User: An arginine stands out among the helices of this site, on a histidine phosphatase family protein from Paenibacillaceae.

The target sequence is: MTIFYLVRHGEPDWGLKEERNLKGAMRDYVPLTAQGVIQAEQVLDTNSDLVNCEVIISSPYTRSLQTAAIINRGLGKPLQVEFDLHEWTPDNWQAATVNEIEELWRDYMEHGGCYPSGEIKLWESRENLLNRTSQVLKKYVNHSKVMVVCHGMVIATLMQLISEDVQLCGVYEYALNP

The starting antibody Fv is: VH: QVQLQESGPGLVAPSQSLSITCTVSGFSVEFDPVNWVRQPPGKGLEWLGMIMLLDVTYYNSALKSRLSISKDNSKSQVFLKMNSLHTDDTARYYCARQEYRSGTYWGQGTTLTVSS VL: DIVLTQSPASLSASVGETVTITCRASGNVGKFFAWYQQKQGKSPQLLVYYTSRLFDGVPSRFSGSGSGTQYSLKINSLQPEDFGSYYCQHGSTYPYTFGGGTKLEIK

Co-folded model of the target and the binder:
Amino acid sequence: MTIFYLVRHGEPDWGLKEERNLKGAMRDYVPLTAQGVIQAEQVLDTNSDLVNCEVIISSPYTRSLQTAAIINRGLGKPLQVEFDLHEWTPDNWQAATVNEIEELWRDYMEHGGCYPSGEIKLWESRENLLNRTSQVLKKYVNHSKVMVVCHGMVIATLMQLISEDVQLCGVYEYALNP
Amino acid sequence: QVQLQESGPGLVAPSQSLSITCTVSGFSVEFDPVNWVRQPPGKGLEWLGMIMLLDVTYYNSALKSRLSISKDNSKSQVFLKMNSLHTDDTARYYCARQEYRSGTYWGQGTTLTVSS
Amino acid sequence: DIVLTQSPASLSASVGETVTITCRASGNVGKFFAWYQQKQGKSPQLLVYYTSRLFDGVPSRFSGSGSGTQYSLKINSLQPEDFGSYYCQHGSTYPYTFGGGTKLEIK
């Protein structure tokens, strides 16, 4: 049995994204805010079971890696980057405005994350997100406890939650039966 | 669109085993959870268990020792097995697709009668 | 396990009336709370999920609400097609459980 502890990153500096009008992949390089750092520092205080994780895996995005590094400061566990743990992509990494991203999100929700017959959308399908993230988890089933630092949509989709309810630095268990 | 259909033996003797198959279309059993629910004649709904991504399963606490849920992703099928049947297991058995931890689409159900 | 106590067990009402069905949980449950309608001889059909969200195609005369241990389903201006059985369900933790049901009959 493997228990995956899914951890959402701390508060990212969205202000920097807006101030610099960041587009595409540059949006994912913003660091945590000072509050985001505090959130990450407090994770072990309220989630003591995490100390027993054998390995930490993280999304490649700065907000996720920074959160993982802060948590690992006191643990010293192996930390590995898994590209396929990246957040749901609304725009296939194309440069899009905040308004366009909101429209893409709304369209995703209206379609239940599925492409209409004969169409391909810019937004990543729910099945593609589940497939790439679950393939990552399969790589670690030889461990008993794995910390996974990632994103709101990834956690919500894996856990059948509502993405708006996934808390910053929230911890969610996904247990695989043998 | 989304469809689920249960198939089972109909009539089974006590102490025997039950196997019910849920065949689906319009969604992937690999990625979407499927729940099993039963309803004895004239009674309410009883959750039996579910199977989800990476074959994760959960079961009704009182029935756990007798239940097994599995799936075959390539055939779009989910299987319910129950051992050591009693007459109290007489019920209509449903499979349902789960979304937001709720049964969004249900099969028509199949009736199991446990009688000598 | 969370036990859901649904009330009333049966209810008689006339077309055009407003009714409320309640469900009490034996412990705190979250927002994953659902309501189903089941007509005689048919499969259950989802009405409300996530406490208050209507499933696709469900008329706006249905509404769900609640938090903690108290949840309710309200049906405004009953129509002939609304008579049948209603069940609550929580999905906050495993196992999921259902309430005992409410049979809504024409008066």
């Amino acid at each position: 049995m493997t228990i995956f502890y899914l951890v959402r990153h701390g508060e990212p500096d969205w202000g920097l994204k807006e101030e610099r009008n960041l587009k595409g992949a540059m949006r994912d390089y913003v660091p945590l805010t000072a509050q985001g750092v505090i959130q990450a520092e407090q994770v072990l205080d309220t989630n003591s079971d995490l100390v027993n994780c054998e390995v930490i895996i993280s999304s490649p995005y700065t907000r996720s890696l920074q959160t993982a590094a802060i948590i690992n400061r006191g643990l010293g566990k192996p930390l590995q980057v898994e590209f396929d743990l990246h957040e749901w992509t609304p725009d296939n990494w194309q440069a899009a405005t905040v308004n366009e991203i909101e429209e893409l999100w709304r369209d995703y929700m209206e379609h239940g994350g599925c492409y209409p017959s004969g169409e391909i959308k810019l937004w990543e399908s729910r099945e593609n997100l589940l497939n790439r993230t679950s393939q990552v988890l399969k790589k670690y089933v030889n461990h008993s406890k794995v910390m996974v630092v990632c994103h709101g949509m990834v956690i919500a989709t894996l856990m059948q939650l509502i993405s708006e309810d996934v808390q910053l630095c929230g911890v969610y268990e996904y247990a695989l039966n043998p | 669109q989304v469809q689920l259909q249960e198939s089972g033996p109909g009539l089974v003797a006590p102490s025997q085993s039950l196997s019910i198959t849920c065949t689906v279309s319009g969604f992937s059993v690999e990625f979407d959870p499927v729940n099993w629910v039963r309803q004895p004649p004239g009674k309410g709904l009883e959750w039996l268990g579910m199977i989800m991504l990476l074959d994760v399963t959960y079961y009704n606490s009182a029935l756990k020792s007798r239940l097994s849920i599995s799936k075959d992703n390539s055939k779009s099928q989910v299987f319910l097995k129950m051992n050591s049947l009693h007459t109290d297991d007489t019920a209509r058995y449903y499979c349902a697709r789960q979304e937001y931890r709720s049964g969004t689409y249900w099969g028509q159900g199949t009736t199991l009668t446990v009688s000598s | 396990d969370i036990v859901l106590t649904q009330s009333p067990a049966s209810l008689s009402a006339s077309v055009g009336e407003t009714v409320t069905i309640t469900c009490r949980a034996s412990g705190n449950v979250g927002k994953f709370f659902a309501w189903y309608q089941q007509k005689q001889g048919k499969s259950p059909q989802l009405l409300v999920y996530y406490t208050s969200r209507l499933f696709d195609g469900v008329p706006s005369r249905f509404s769900g609400s609640g938090s903690g241990t108290q949840y309710s389903l309200k049906i405004n201006s009953l129509q002939p097609e609304d008579f049948g059985s209603y069940y609550c369900q929580h999905g906050s933790t495993y196992p999921y459980t259902f309430g005992g049901g409410t049979k809504l009959e024409i008066k």

How does the antibody meet it?

Advisor: That arginine, target Arg126, forms a salt bridge with VH Asp32. CDR-H2 lies against target Ser134, Tyr174 and Leu176, while CDR-H3 and VL cover the stretch from target Met159 to Asp165.

The structures and each mutation's effect are inferred from computed predictions, not measured. Numbering runs sequentially along each chain, and residues without a VH or VL label belong to the target. Each variant is compared with the baseline, the best design so far.

User: What happens with VH Tyr58 to Phe, in CDR-H2?

Advisor: It scores below the baseline. The tyrosine only grazes target Ala175, and phenylalanine has no lasting contact. The hydroxyl is the sole difference, so it seems useful even at this fringe.

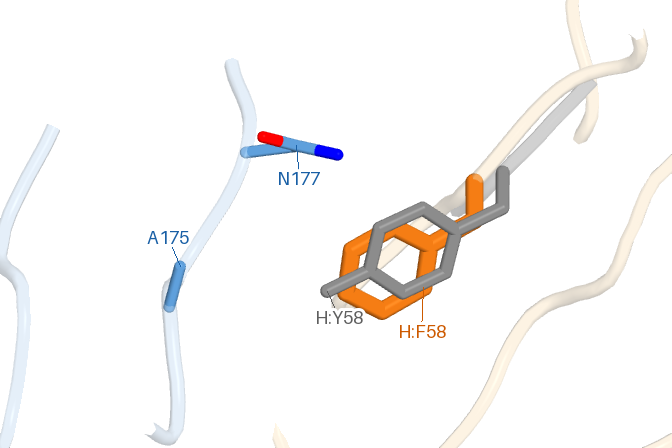
VH Tyr58 to Phe near target Ala175 and Asn177, with the old side chain gray, the new one orange and target residues blue. Only one of the repeated predictions is pictured each time, with dashes for its possible hydrogen bonds; some don't hold up in repeat predictions, and the text doesn't count them.

User: And VL Lys31 to Phe, in CDR-L1?

Advisor: This variant also scores below the baseline. Lysine forms a salt bridge with target Asp165, whereas the uncharged ring finds no steady partner. CDR-H3 gains contacts with Gln160 and CDR-H2 loses some with Leu137 and Tyr174, but the missing charge pair is the simplest explanation.

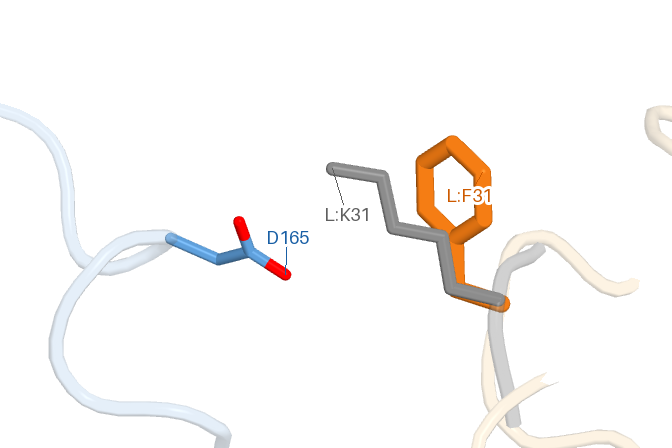
VL Lys31 to Phe, with target Asp165.

User: What about VH Leu53 to Met, in CDR-H2?

Advisor: It scores far below the baseline. Leucine rests on target Ser134 and makes a backbone hydrogen bond to Tyr174. Methionine keeps Ser134 and reaches Leu130 but loses that bond, while VH Leu54 leaves Leu137 and VH Val56 leaves Tyr174. A longer, unbranched side chain may seat the loop less well.

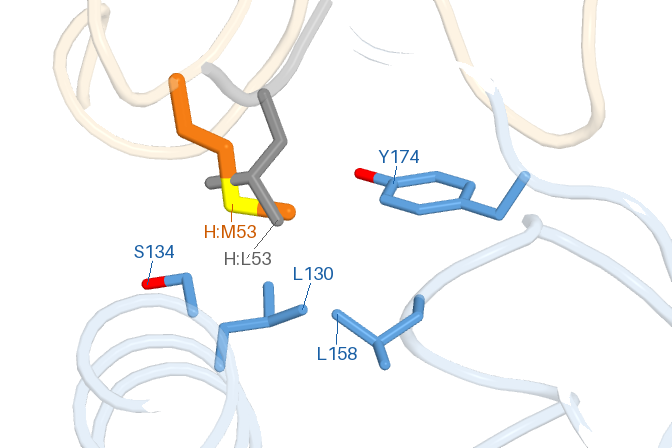
VH Leu53 to Met among target Leu130, Ser134, Leu158 and Tyr174.

User: How does VH Arg97 to Thr, in CDR-H3, fare?

Advisor: Threonine scores far below the baseline. The arginine sits near target Arg126, so removing it might be expected to ease repulsion, yet the variant cannot be placed reliably on the target. The contacts don't explain this; perhaps the arginine supports the loop's shape.

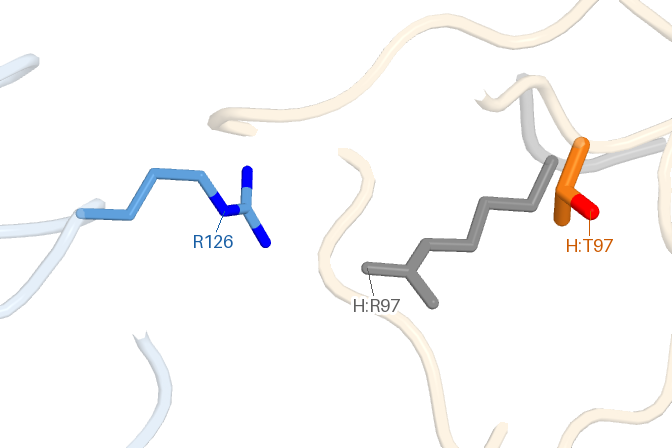
VH Arg97 to Thr, with target Arg126.

User: What does VH Leu54 to Tyr do in CDR-H2?

Advisor: It scores far below the baseline. Leucine nestles among target Ser134, Leu137, Lys138 and Leu176. With tyrosine, the predicted arrangement of the complex is uncertain, possibly because a large ring with a polar tip fits that space poorly.

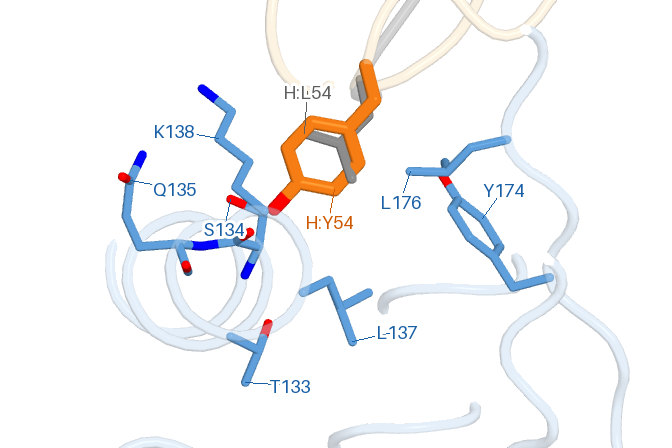
VH Leu54 to Tyr, overlaid on the earlier design's pose, near target Ser134, Leu137, Lys138 and Leu176.

User: And VH Met52 to Gln, in the same loop?

Advisor: This one scores above the baseline and is carried forward. Methionine lies against target Tyr174, which the more polar glutamine only brushes. VH Gln98 and VH Arg101 gain backbone hydrogen bonds to Gln160, while VH Pro33, VH Leu53 and VH Leu54 lose contacts with Gln160, Tyr174 and Leu137, respectively. The benefit may come from the interface settling differently.

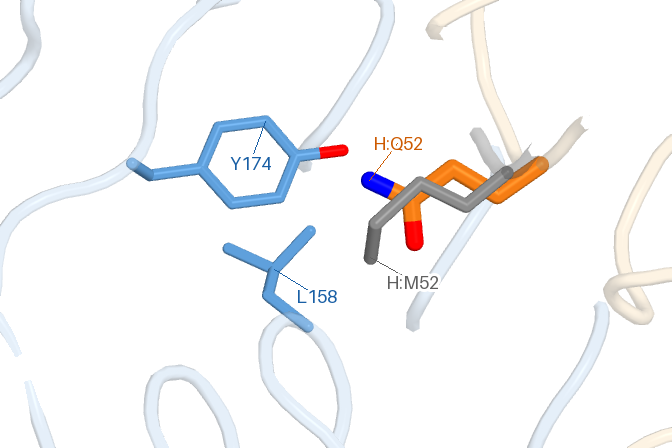
VH Met52 to Gln, with target Leu158 and Tyr174.

User: What about VH Leu54 to Phe?

Advisor: It scores below the new baseline. Both side chains touch target Ser134, Lys138 and Leu176. VH Tyr100 and VL Tyr50 gain contacts elsewhere, but neighbouring VH Leu53 loses Leu130. Together with the tyrosine variant, this suggests that aromatic rings suit the spot less well than leucine.

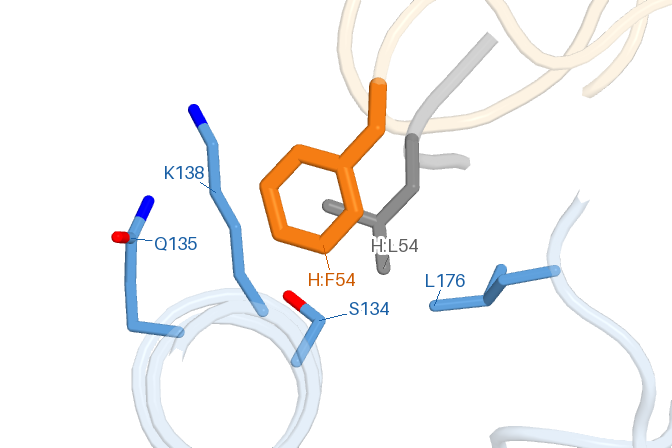
VH Leu54 to Phe among target Ser134, Gln135, Lys138 and Leu176.

User: How does VL Tyr50 to Leu, in CDR-L2, compare?

Advisor: Leucine scores below the baseline. Either residue leans on target Ile162, and VH Pro33 even regains Gln160, so the contacts offer no clear reason.

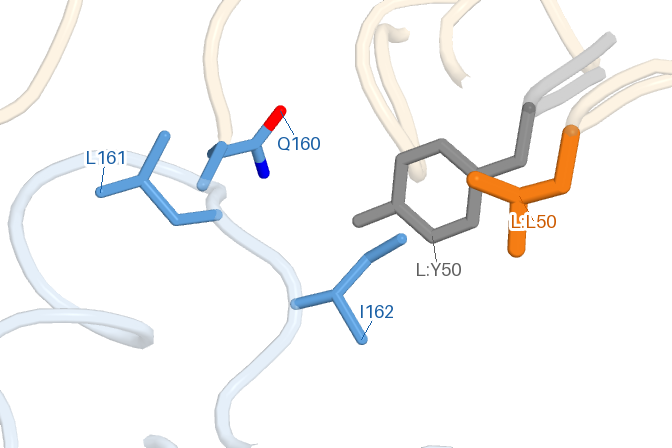
VL Tyr50 to Leu, with target Gln160, Leu161 and Ile162.

User: What comes of VH Thr104 to Asn, in CDR-H3?

Advisor: The variant scores above the baseline, so this mutation joins VH Gln52. Neither side chain holds a contact with the target. However, VH Pro33 now meets Gln160 and VH Tyr100 settles against Leu161 and Ile162, suggesting an indirect effect through loop positioning.

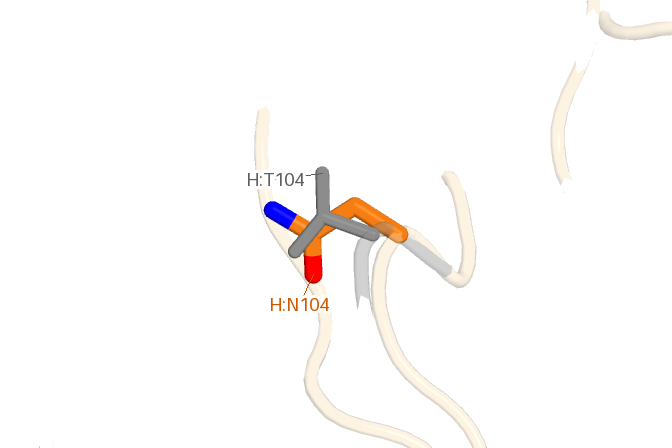
VH Thr104 to Asn, with no target residue near enough to draw.

User: And VH Asp32 to Ser, in CDR-H1?

Advisor: That scores below the baseline. Aspartate pairs with target Arg126, while the small, neutral serine has no stable contact. VH Glu99 takes up a salt bridge with Arg126 and VH Arg97 is no longer close to it, but these shifts apparently fail to compensate.

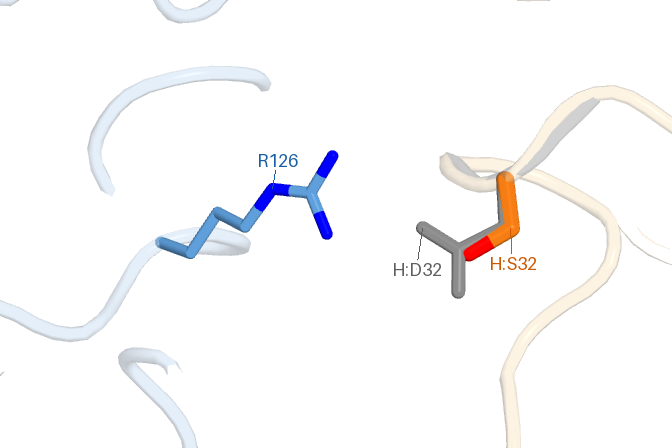
VH Asp32 to Ser, with target Arg126.

User: What happens with VH Arg101 to Phe, in CDR-H3?

Advisor: It scores far below the baseline. Arginine hydrogen-bonds to the backbone of target Met159 and has a backbone hydrogen bond to Gln160. Phenylalanine merely skims Gln160, although VH Tyr100 gains contact there. This target loop seems to favor a long hydrogen-bond donor, a role the ring cannot fill.

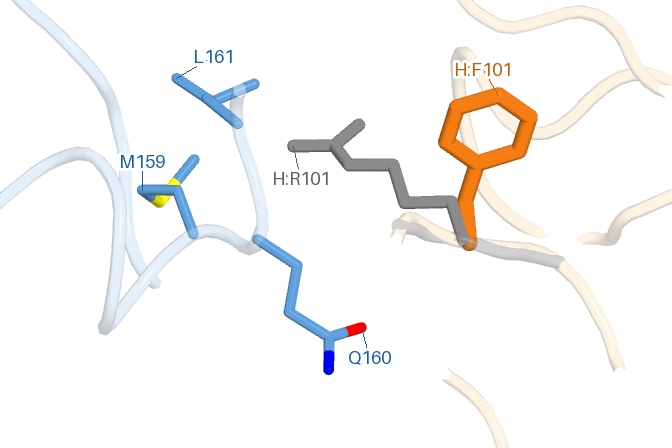
VH Arg101 to Phe, with target Met159, Gln160 and Leu161.

User: How about VH Leu53 to Phe?

Advisor: Phenylalanine here scores far below the baseline. It keeps leucine's contacts with target Leu130 and Ser134 and adds Leu158 and Tyr174. As with methionine, reaching farther brings no advantage, so leucine's compact, branched shape probably matters more than extra contact.

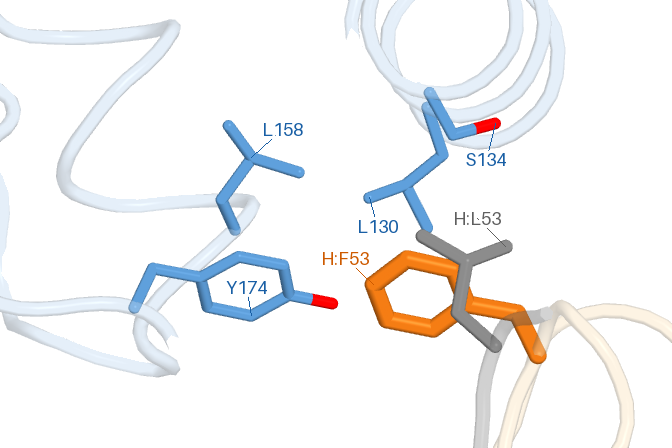
VH Leu53 to Phe among target Leu130, Ser134, Leu158 and Tyr174.

User: What does changing VH Gln52 to Met do?

Advisor: The reversal scores below the baseline, so glutamine stays. Methionine restores close contact with target Tyr174, as do VH Leu53 and VH Val56. Meanwhile, VH Tyr100 loses Leu161, VL Lys31 sits less snugly against Asp165, and VH Arg101 bonds differently to Gln160. Closer engagement of Tyr174 may come at the expense of that other patch.

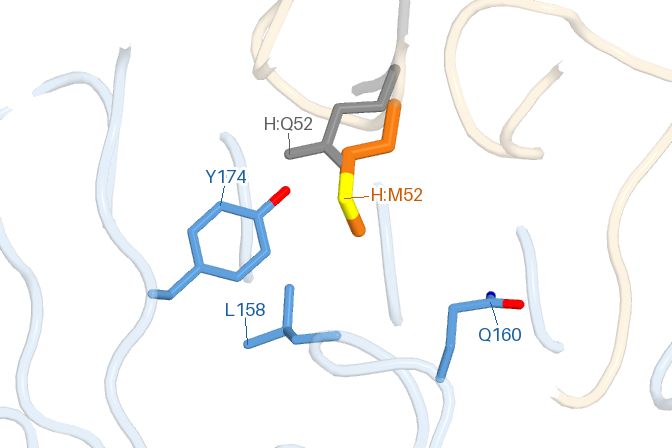
VH Gln52 to Met, with target Leu158, Gln160 and Tyr174.

User: And VH Val56 to Ser, in CDR-H2?

Advisor: Serine scores above the baseline and is kept. Valine touches target Leu176 and Pro178. Serine retains Leu176, meets Asn177 and hydrogen-bonds to its backbone. VH Thr57 also gains backbone hydrogen bonding with Asn177, and VH Tyr58 bonds to the backbone of Ala175. A small polar residue plausibly lets the loop align with the target's C-terminal segment.

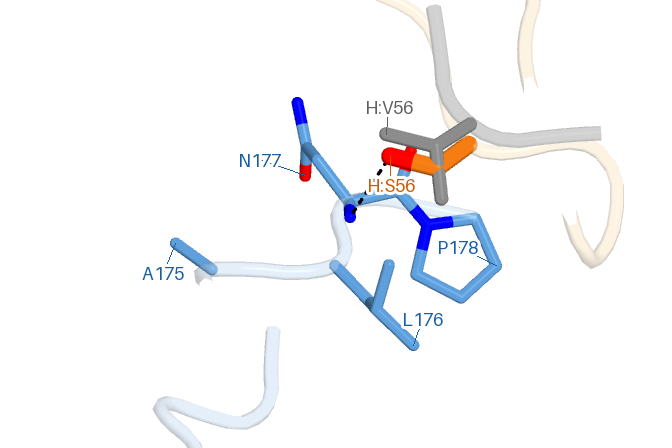
VH Val56 to Ser, with target Ala175, Leu176, Asn177 and Pro178.

User: Which design is best overall?

Advisor: The one combining VH Met52 to Gln, VH Thr104 to Asn and VH Val56 to Ser. It scores far above the start, and its interface is predicted with confidence.

Its sequence is: VH: QVQLQESGPGLVAPSQSLSITCTVSGFSVEFDPVNWVRQPPGKGLEWLGMIQLLDSTYYNSALKSRLSISKDNSKSQVFLKMNSLHTDDTARYYCARQEYRSGNYWGQGTTLTVSS VL: DIVLTQSPASLSASVGETVTITCRASGNVGKFFAWYQQKQGKSPQLLVYYTSRLFDGVPSRFSGSGSGTQYSLKINSLQPEDFGSYYCQHGSTYPYTFGGGTKLEIK

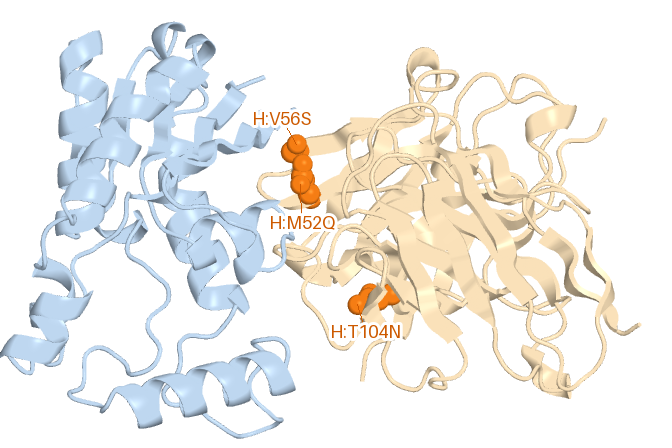
The whole final complex, with the target pale blue, the binder pale orange and side chains that differ from the start as orange spheres.

User: What does this target want from a binder?

Advisor: The predictions favor complementary charges, with VH Asp32 facing target Arg126 and VL Lys31 facing Asp165. Against the helix around Ser134, they favor the branched hydrophobic side chains of VH Leu53 and VH Leu54. Along Met159 to Ile162, they favor hydrogen bonding from VH Arg101 and a tyrosine at VL position 50, with VH Gln98 and VH Tyr100 adding contact. The backbone of Ala175 and Asn177 suits the hydroxyls of VH Tyr58 and VH Ser56.

VH Gln52 and VH Asn104 appear to help indirectly, and VH Arg97 looks worth keeping despite its like-charged neighbour. The predictions argue against aromatic rings at VH positions 53 and 54, methionine at VH positions 52 and 53, and trading the interface's charged or hydrogen-bonding groups for plain hydrophobic ones.